Designing a minibinder against a cytokinin phosphoribohydrolase

The target was a bacterial cytokinin riboside 5'-monophosphate phosphoribohydrolase.

Target sequence: MRIAVFLGSSAGTEAHRAATIAVAEGLVDAGHSLVYGGARVGLMGLLADTALAAGGEVHGVIPQHLVDREVAHDGLSALDVVGSMHERKARMAELADAFVALPGGAGTLEELFEIYTWSMLGLHAKPIALWDPDDYWTPLEEQLDRAVADGYLGTGPRAALTRLSDVPSLLAWCDRA

Starting binder sequence: QSRYERYEEMYQILLPMAERLWAELEDPDGDISEEERKEKINMIMFLRMMMAVLEELMAEEEAQ

Backbone model:
């Protein structure tokens, strides 16, 4: 499968870097390929470099105006340069069979929520997972559970977000997708 | 970090995101498609729902 990975562009903590390596290696070793934001710096660069070193295919999507700021990766299997941030997210969604969000800040949350709300609008039916070995996403899950309890969110949309905390569960999730 | 503090942190992340999306919709010089406009409106509605839930959770933590 082609797995889109949402993650931050910062250098990240040691835990964030370890998670990035584990996800990249785990997916590639199982024969999956990656779609990501196309950057060479920070956690995004670590994801791509790890996957390429493991022999995987990596497809990047980067807006033209961010090529210099994010330092577009020049060693990928493919790189799409698009006209806007909206086109970046739309192209990543088109290429991917499934989505995984690693712990991240506001930009990662925006990407996650955009794909999630597109799913709720019926624009796609692709599976979405949260990578969370360390309870980073627990407050979000509590919010969503409360939204279900109060009737603001259906049980179907709630169940569409899967929490994953280890590589075996990630690979099993990919097989069920 | 307390539950209240975690909910407040999430609220402070979501609020500027919603405000930016509103500003994009209101920009008279903006060049967004009808489809993109609908996607942004739905995203804002989702963010407002999430923020309302956070307000409820924070209020419950204060009452303990």
């Amino acid at each position: 499968m082609r797995i889109a990975v949402f993650l931050g562009s910062s250098a990240g903590t040691e835990a964030h870097r370890a998670a990035t390596i584990a996800v990249a290696e785990g997916l590639v070793d199982a024969g999956h390929s990656l779609v990501y934001g196309g950057a060479r710096v920070g956690l995004m660069g670590l994801l791509a470099d790890t996957a390429l070193a493991a022999g995987g295919e990596v497809h990047g999507v980067i807006p033209q105006h961010l090529v210099d700021r994010e330092v577009a990766h020049d060693g990928l299997s493919a790189l799409d340069v698009v006209g806007s941030m909206h086109e970046r997210k739309a192209r990543m969604a088109e290429l991917a069979d499934a989505f995984v969000a690693l712990p991240g800040g506001a930009g990662t949350l925006e990407e996650l929520f955009e794909i999630y709300t597109w799913s709720m609008l019926g624009l796609h039916a692709k599976p979405i997972a949260l990578w969370d070995p360390d309870d980073y996403w627990t407050p979000l899950e509590e919010q969503l559970d409360r939204a279900v309890a109060d009737g603001y969110l259906g049980t179907g949309p709630r169940a569409a977000l899967t929490r994953l905390s280890d590589v075996p569960s990630l690979l099993a999730w990919c097989d069920r997708a | 970090q307390s539950r209240y503090e975690r909910y407040e942190e999430m609220y402070q992340i979501l609020l500027p995101m919603a405000e930016r999306l509103w500003a994009e919709l209101e920009d008279p010089d903006g060049d967004i498609s009808e489809e993109e406009r609908k996607e942004k409106i739905n995203m804002i509605m989702f963010l407002r729902m999430m923020m309302a839930v956070l307000e409820e959770l924070m209020a419950e933590e204060e009452a303990q």

All structures and binding outcomes here were predicted from modelled complexes, not measured.

Round one put histidine in place of the binder's Met10. Set against the starting design, this variant was a far weaker predicted binder. Met10, in the first helix, had grazed the target's Leu109, Leu140 and Gln143, whereas the variant could not be placed reliably. A polar ring probably suited those leucines less than a flexible, oily chain did.

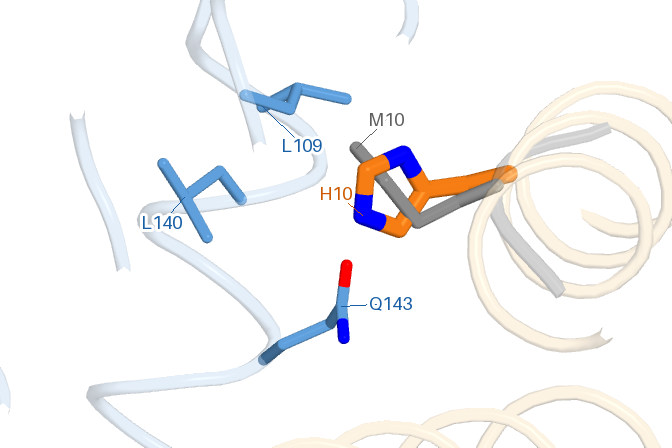
Histidine (orange) in place of Met10 (gray), overlaid on the earlier pose, with target Leu109, Leu140 and Gln143 in blue. Only one of the repeated predictions is pictured each time, with dashes for its possible hydrogen bonds; the text follows the consensus of the predictions, so the two can differ.

Round two put proline in place of Ile13, and predicted binding fell far below that of the starting design. Ile13 had rested against the target's Ala106 and Leu109, but now no dependable pose emerged. Proline cannot donate a backbone hydrogen bond and may have distorted the first helix.

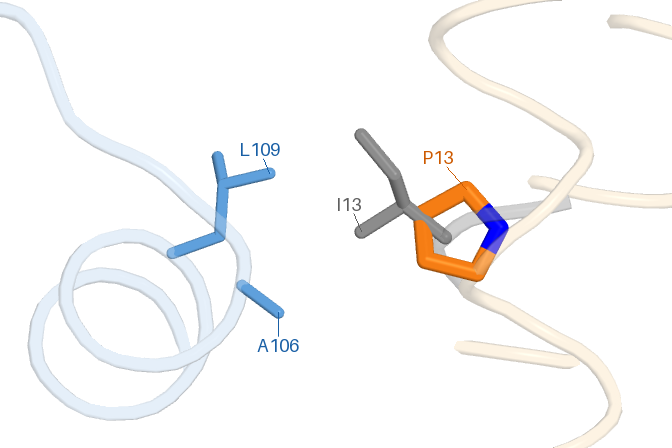
Proline in place of Ile13, overlaid on the earlier pose, with target Ala106 and Leu109.

In round three, with serine in place of Leu54, the binder was predicted to hold the target far more tightly than the starting design did. This second-helix position went from packing against the target's Gln143 to hydrogen bonding with it, and a small hydroxyl plausibly suited that amide better. The binder's Arg3 also gained a salt bridge to target Glu142, while Tyr7 and Met10 settled against target Gln143 and Leu140, respectively. This variant became the current lead.

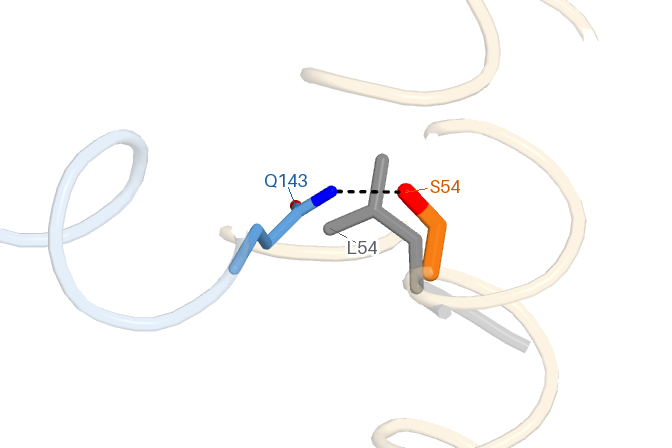
Serine in place of Leu54, with target Gln143.

Round four put valine in place of both Ile13 and Met43. Predicted affinity showed no real departure from the current lead. Val13 kept the target's Ala106 and Leu109 and added Glu110. The pose shifted, with position 43 leaving target Glu110, Phe113 and Glu114 for Thr117, Met120 and Leu121. Gains and losses apparently balanced, and the pair was not kept.

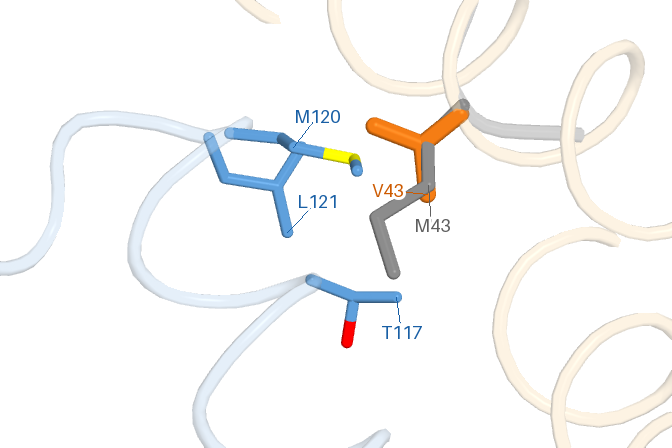
Valine in place of Met43, the old binder overlaid on the new pose, with target Thr117, Met120 and Leu121.

Round five put methionine in place of both Glu36 and Glu60. According to the prediction, the variant bound far worse than the current lead. At opposite ends of the second helix, Glu36 had touched the target's His86 and Glu60 had formed a salt bridge with its Arg146. The variant had no trustworthy pose, perhaps because it lost those charges, though neither mutation was tested alone.

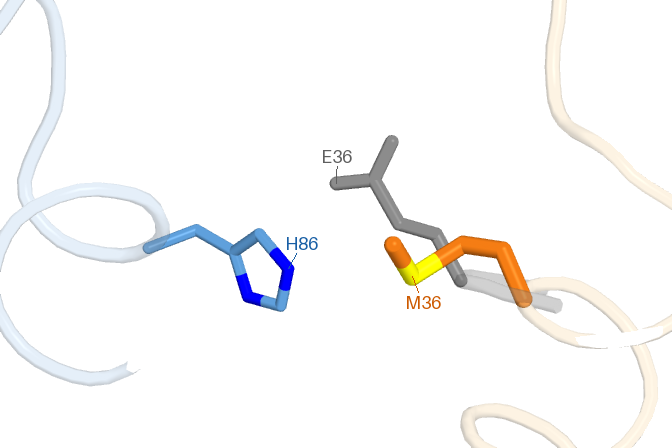
Methionine in place of Glu36, with target His86.

Round six put methionine in place of Glu9, valine in place of Met43 and phenylalanine in place of Leu57. Set against the current lead, this was a stronger predicted binder. Glu9 had lacked a steady partner, whereas Met9 lay against the target's Gly105, Ala106 and Leu109, a nonpolar patch that plausibly favored an uncharged chain. The pose shifted again, bringing Val43 to target Thr117, Met120 and Leu121. Phe57 kept target Gln143 and exchanged Arg146 for Glu142. No single mutation could be credited, and all three were carried forward.

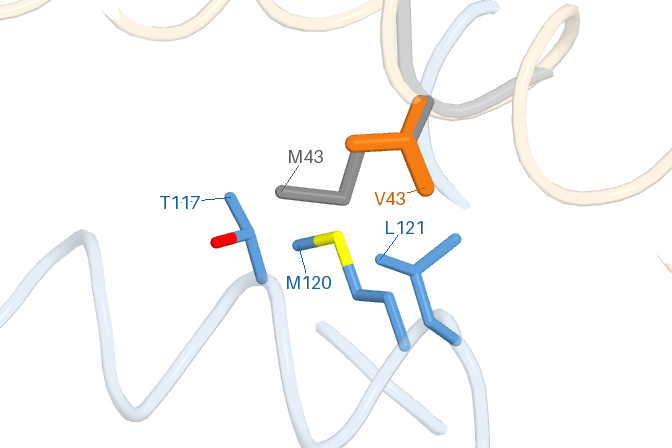
Valine in place of Met43, the old binder overlaid on the new pose, with target Thr117, Met120 and Leu121.

Round seven put tyrosine in place of Arg20 and lysine in place of Met49. In modelled binding, the variant underperformed the current lead. Arg20's salt bridge to the target's Glu114 vanished, and tyrosine found no lasting partner. Lys49 kept methionine's packing on target Ala147, Asp150 and Tyr152 and added a salt bridge to Asp150, which apparently did not make up the loss.

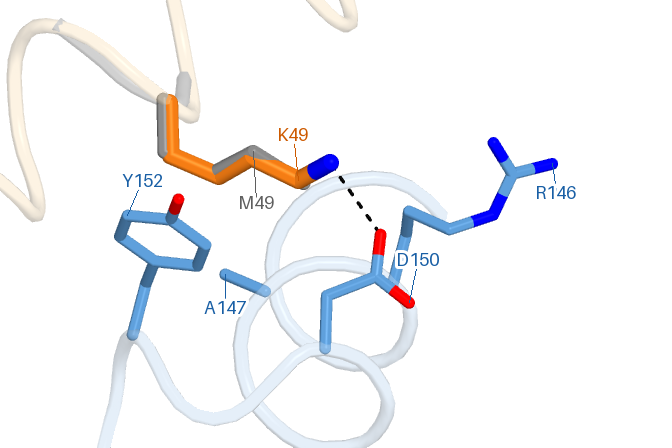
Lysine in place of Met49, with target Arg146, Ala147, Asp150 and Tyr152.

In round eight, with valine in place of Ile13 and isoleucine in place of Val53, the binder was expected to grip the target more tightly than the current lead did. Val13 retained target Ala106, Leu109 and Glu110. Ile53, one carbon larger than before, reached target Ala147 as well as Gln143 and Arg146. Fuller packing along the second helix may have helped, although it was not isolated. Both mutations were kept.

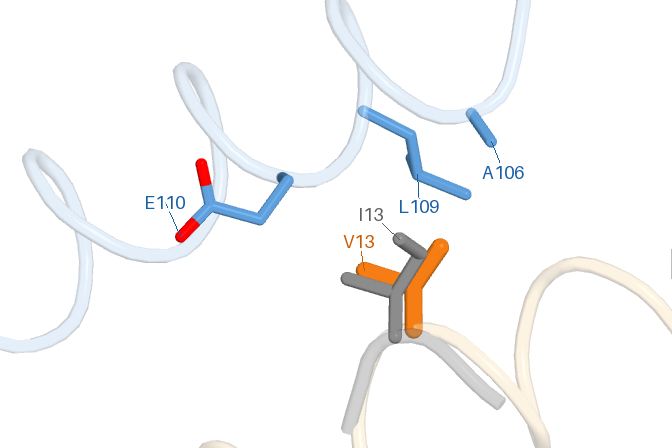
Valine in place of Ile13, with target Ala106, Leu109 and Glu110.

Round nine put arginine in place of Val43, and computed affinity declined steeply from the current lead. Arginine kept the target's Thr117 and Leu121, hydrogen bonded to the threonine and exchanged Met120 for Trp118. A long, charged chain was probably costly on this largely hydrophobic surface, despite the new bond.

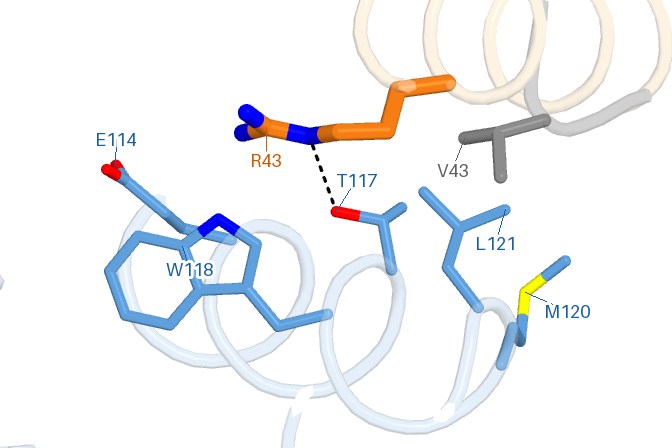
Arginine in place of Val43, with target Thr117, Trp118, Met120 and Leu121.

Round ten put asparagine in place of Leu14, valine in place of Met17 and aspartate in place of Met49. By the prediction, the variant bound much like the current lead, which stayed. Asn14 still lay against the target's Phe113. Val17 gave up target Glu110, Phe113 and Glu114 and only brushed Thr117, while Asp49 kept target Tyr152 but sat near the like charge of Asp150. The contacts did not readily explain this tolerance.

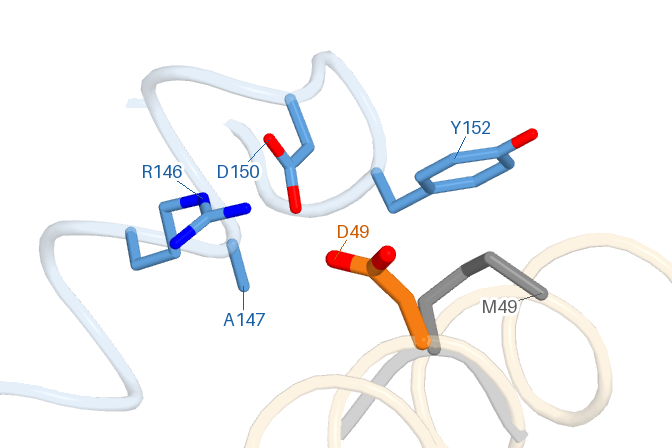
Aspartate in place of Met49, with target Arg146, Ala147, Asp150 and Tyr152.

Round eleven put glutamate in place of Arg3 and leucine in place of Met9. Compared with the current lead, this was a weaker predicted binder. Leu9 covered the same target residues as methionine, but Glu3 lost the salt bridge to target Glu142 and scarcely reached Pro139. The charge reversal seemed the likelier cause, though the mutations came together.

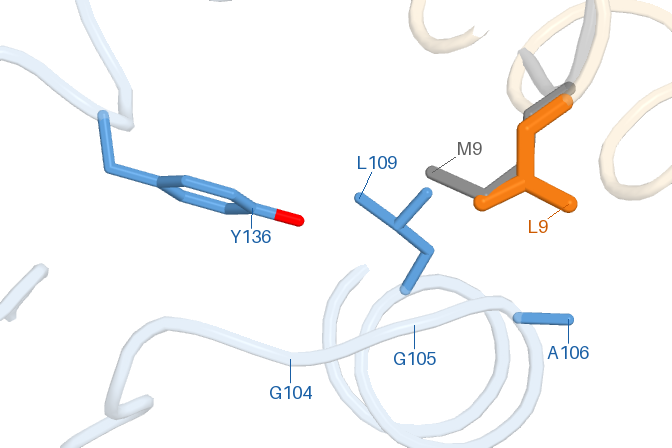
Leucine in place of Met9, with target Gly105, Ala106 and Leu109.

Round twelve put threonine in place of Val13, and modelled binding lagged far behind the current lead. Valine had packed against the target's Ala106, Leu109 and Glu110, while the variant's placement was uncertain. Since the two residues are nearly the same shape, the likely problem was a hydroxyl where the target favored a methyl group.

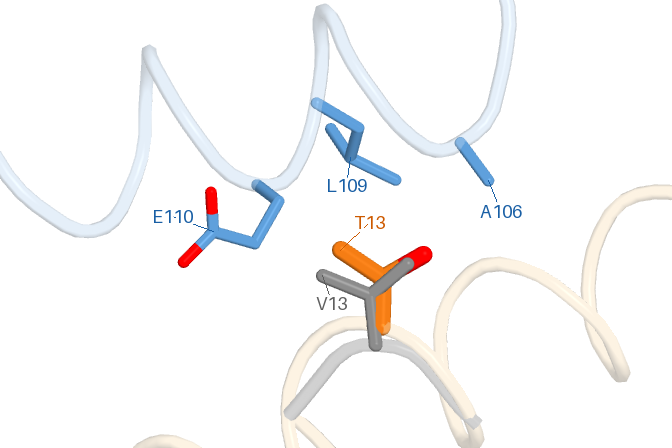
Threonine in place of Val13, overlaid on the earlier pose, with target Ala106, Leu109 and Glu110.

In round thirteen, with alanine in place of Arg6, glutamine in place of Leu47 and leucine in place of Met49, the binder was predicted to hold on far more loosely than the current lead did. Arg6 had lain against the target's Tyr136 and hydrogen bonded to its backbone, while Leu47 and Met49 had touched target Thr117 and Tyr152, respectively. The pose moved and none of the replacements made steady contact, so the blame could not be divided.

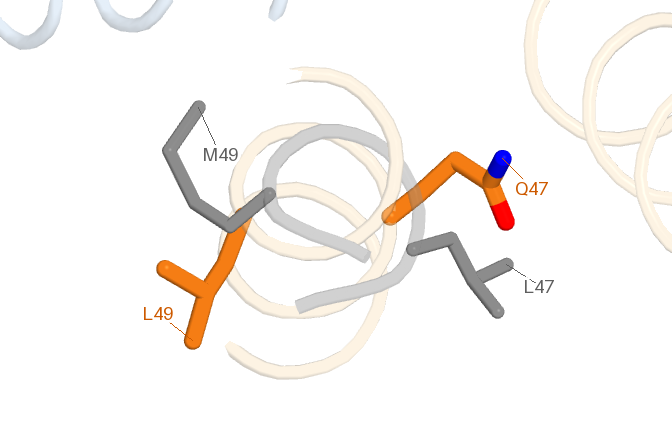
Glutamine in place of Leu47 and leucine in place of Met49, the old binder overlaid on the new pose.

Round fourteen put phenylalanine in place of Leu14. Computed affinity hardly departed from the current lead, and leucine stayed. Both side chains met the target's Phe113, as asparagine had, suggesting a position tolerant of varied size and polarity.

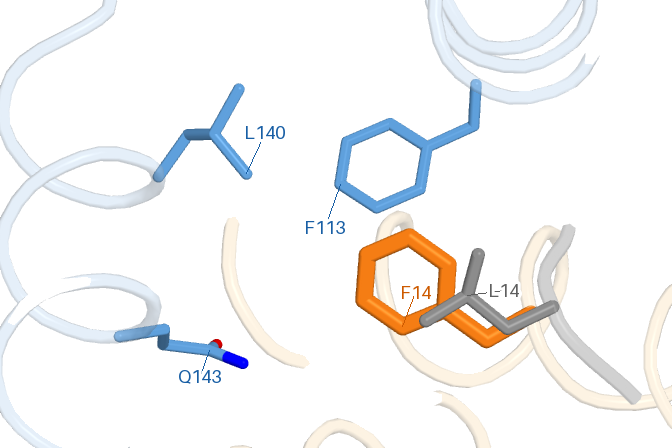
Phenylalanine in place of Leu14, with target Phe113, Leu140 and Gln143.

Round fifteen put tyrosine in place of Arg20, this time alone. According to the prediction, the variant bound far worse than the current lead. Although near the target's positive Lys89, arginine had formed salt bridges with its Glu110 and Glu114. Neutral tyrosine could form neither, and no convincing pose was found. This suggested that losing Arg20 had also driven the decline in round seven.

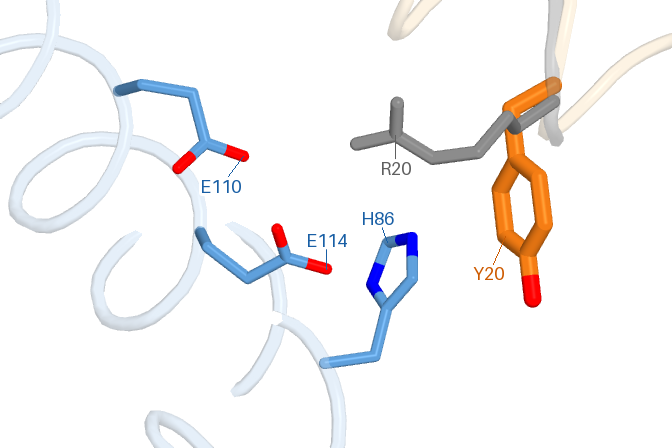
Tyrosine in place of Arg20, overlaid on the earlier pose, with target His86, Glu110 and Glu114.

Round sixteen put glutamate in place of Gln1, glutamine in place of Arg3 and asparagine in place of Glu39. Set against the current lead, this was a much weaker predicted binder. Before and after, positions 1 and 39 only skimmed the target's Tyr136 and Leu121, respectively. Gln3 lost the salt bridge to target Glu142, and the binder's Arg20 lost its bridge to target Glu110. Poorer charge pairing was a plausible cause, without singling out one mutation.

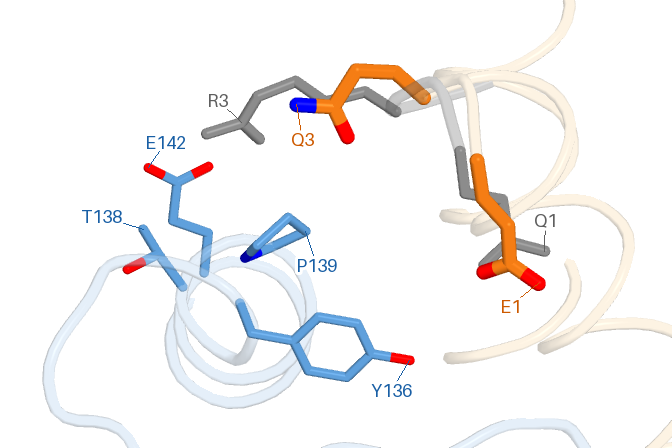
Glutamine in place of Arg3 and glutamate in place of Gln1, with target Tyr136, Pro139 and Glu142.

The best design overall came from round eight and was predicted to bind far better than the starting design, with a confidently modelled interface. It carried Met9, Val13, Val43, Ile53, Ser54 and Phe57.

Final binder sequence: QSRYERYEMMYQVLLPMAERLWAELEDPDGDISEEERKEKINVIMFLRMMMAISEEFMAEEEAQ

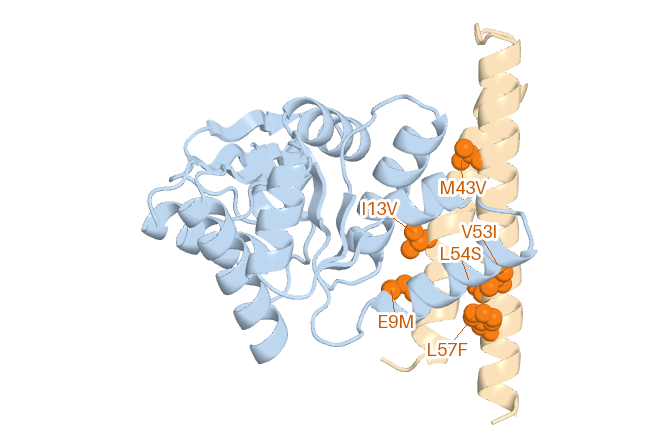
The final complex, with the target pale blue, the binder pale orange and the mutated side chains as orange spheres.

The predictions favored a hydrophobic core drawn from both binder helices. On the first, nonpolar Met9, Met10 and Val13 covered the target around Ala106 and Leu109. On the second, Val43 met target Thr117, Met120 and Leu121, while Phe46 and Met50, never varied, packed against target Phe113 and Leu144. Around the target's Gln143, the favored arrangement was a small hydrogen-bonding serine at binder position 54, flanked by hydrophobic Ile53 and Phe57.

Around that core, the predictions favored arginines: Arg20 facing target Glu110 and Glu114 and, less certainly, Arg3 facing target Glu142 and Arg6 reaching the backbone of target Tyr136. Binder position 14 was permissive. They disfavored removing those arginines or replacing Glu36 and Glu60 together with methionine, as well as histidine at position 10, proline or threonine at 13, and arginine at 43.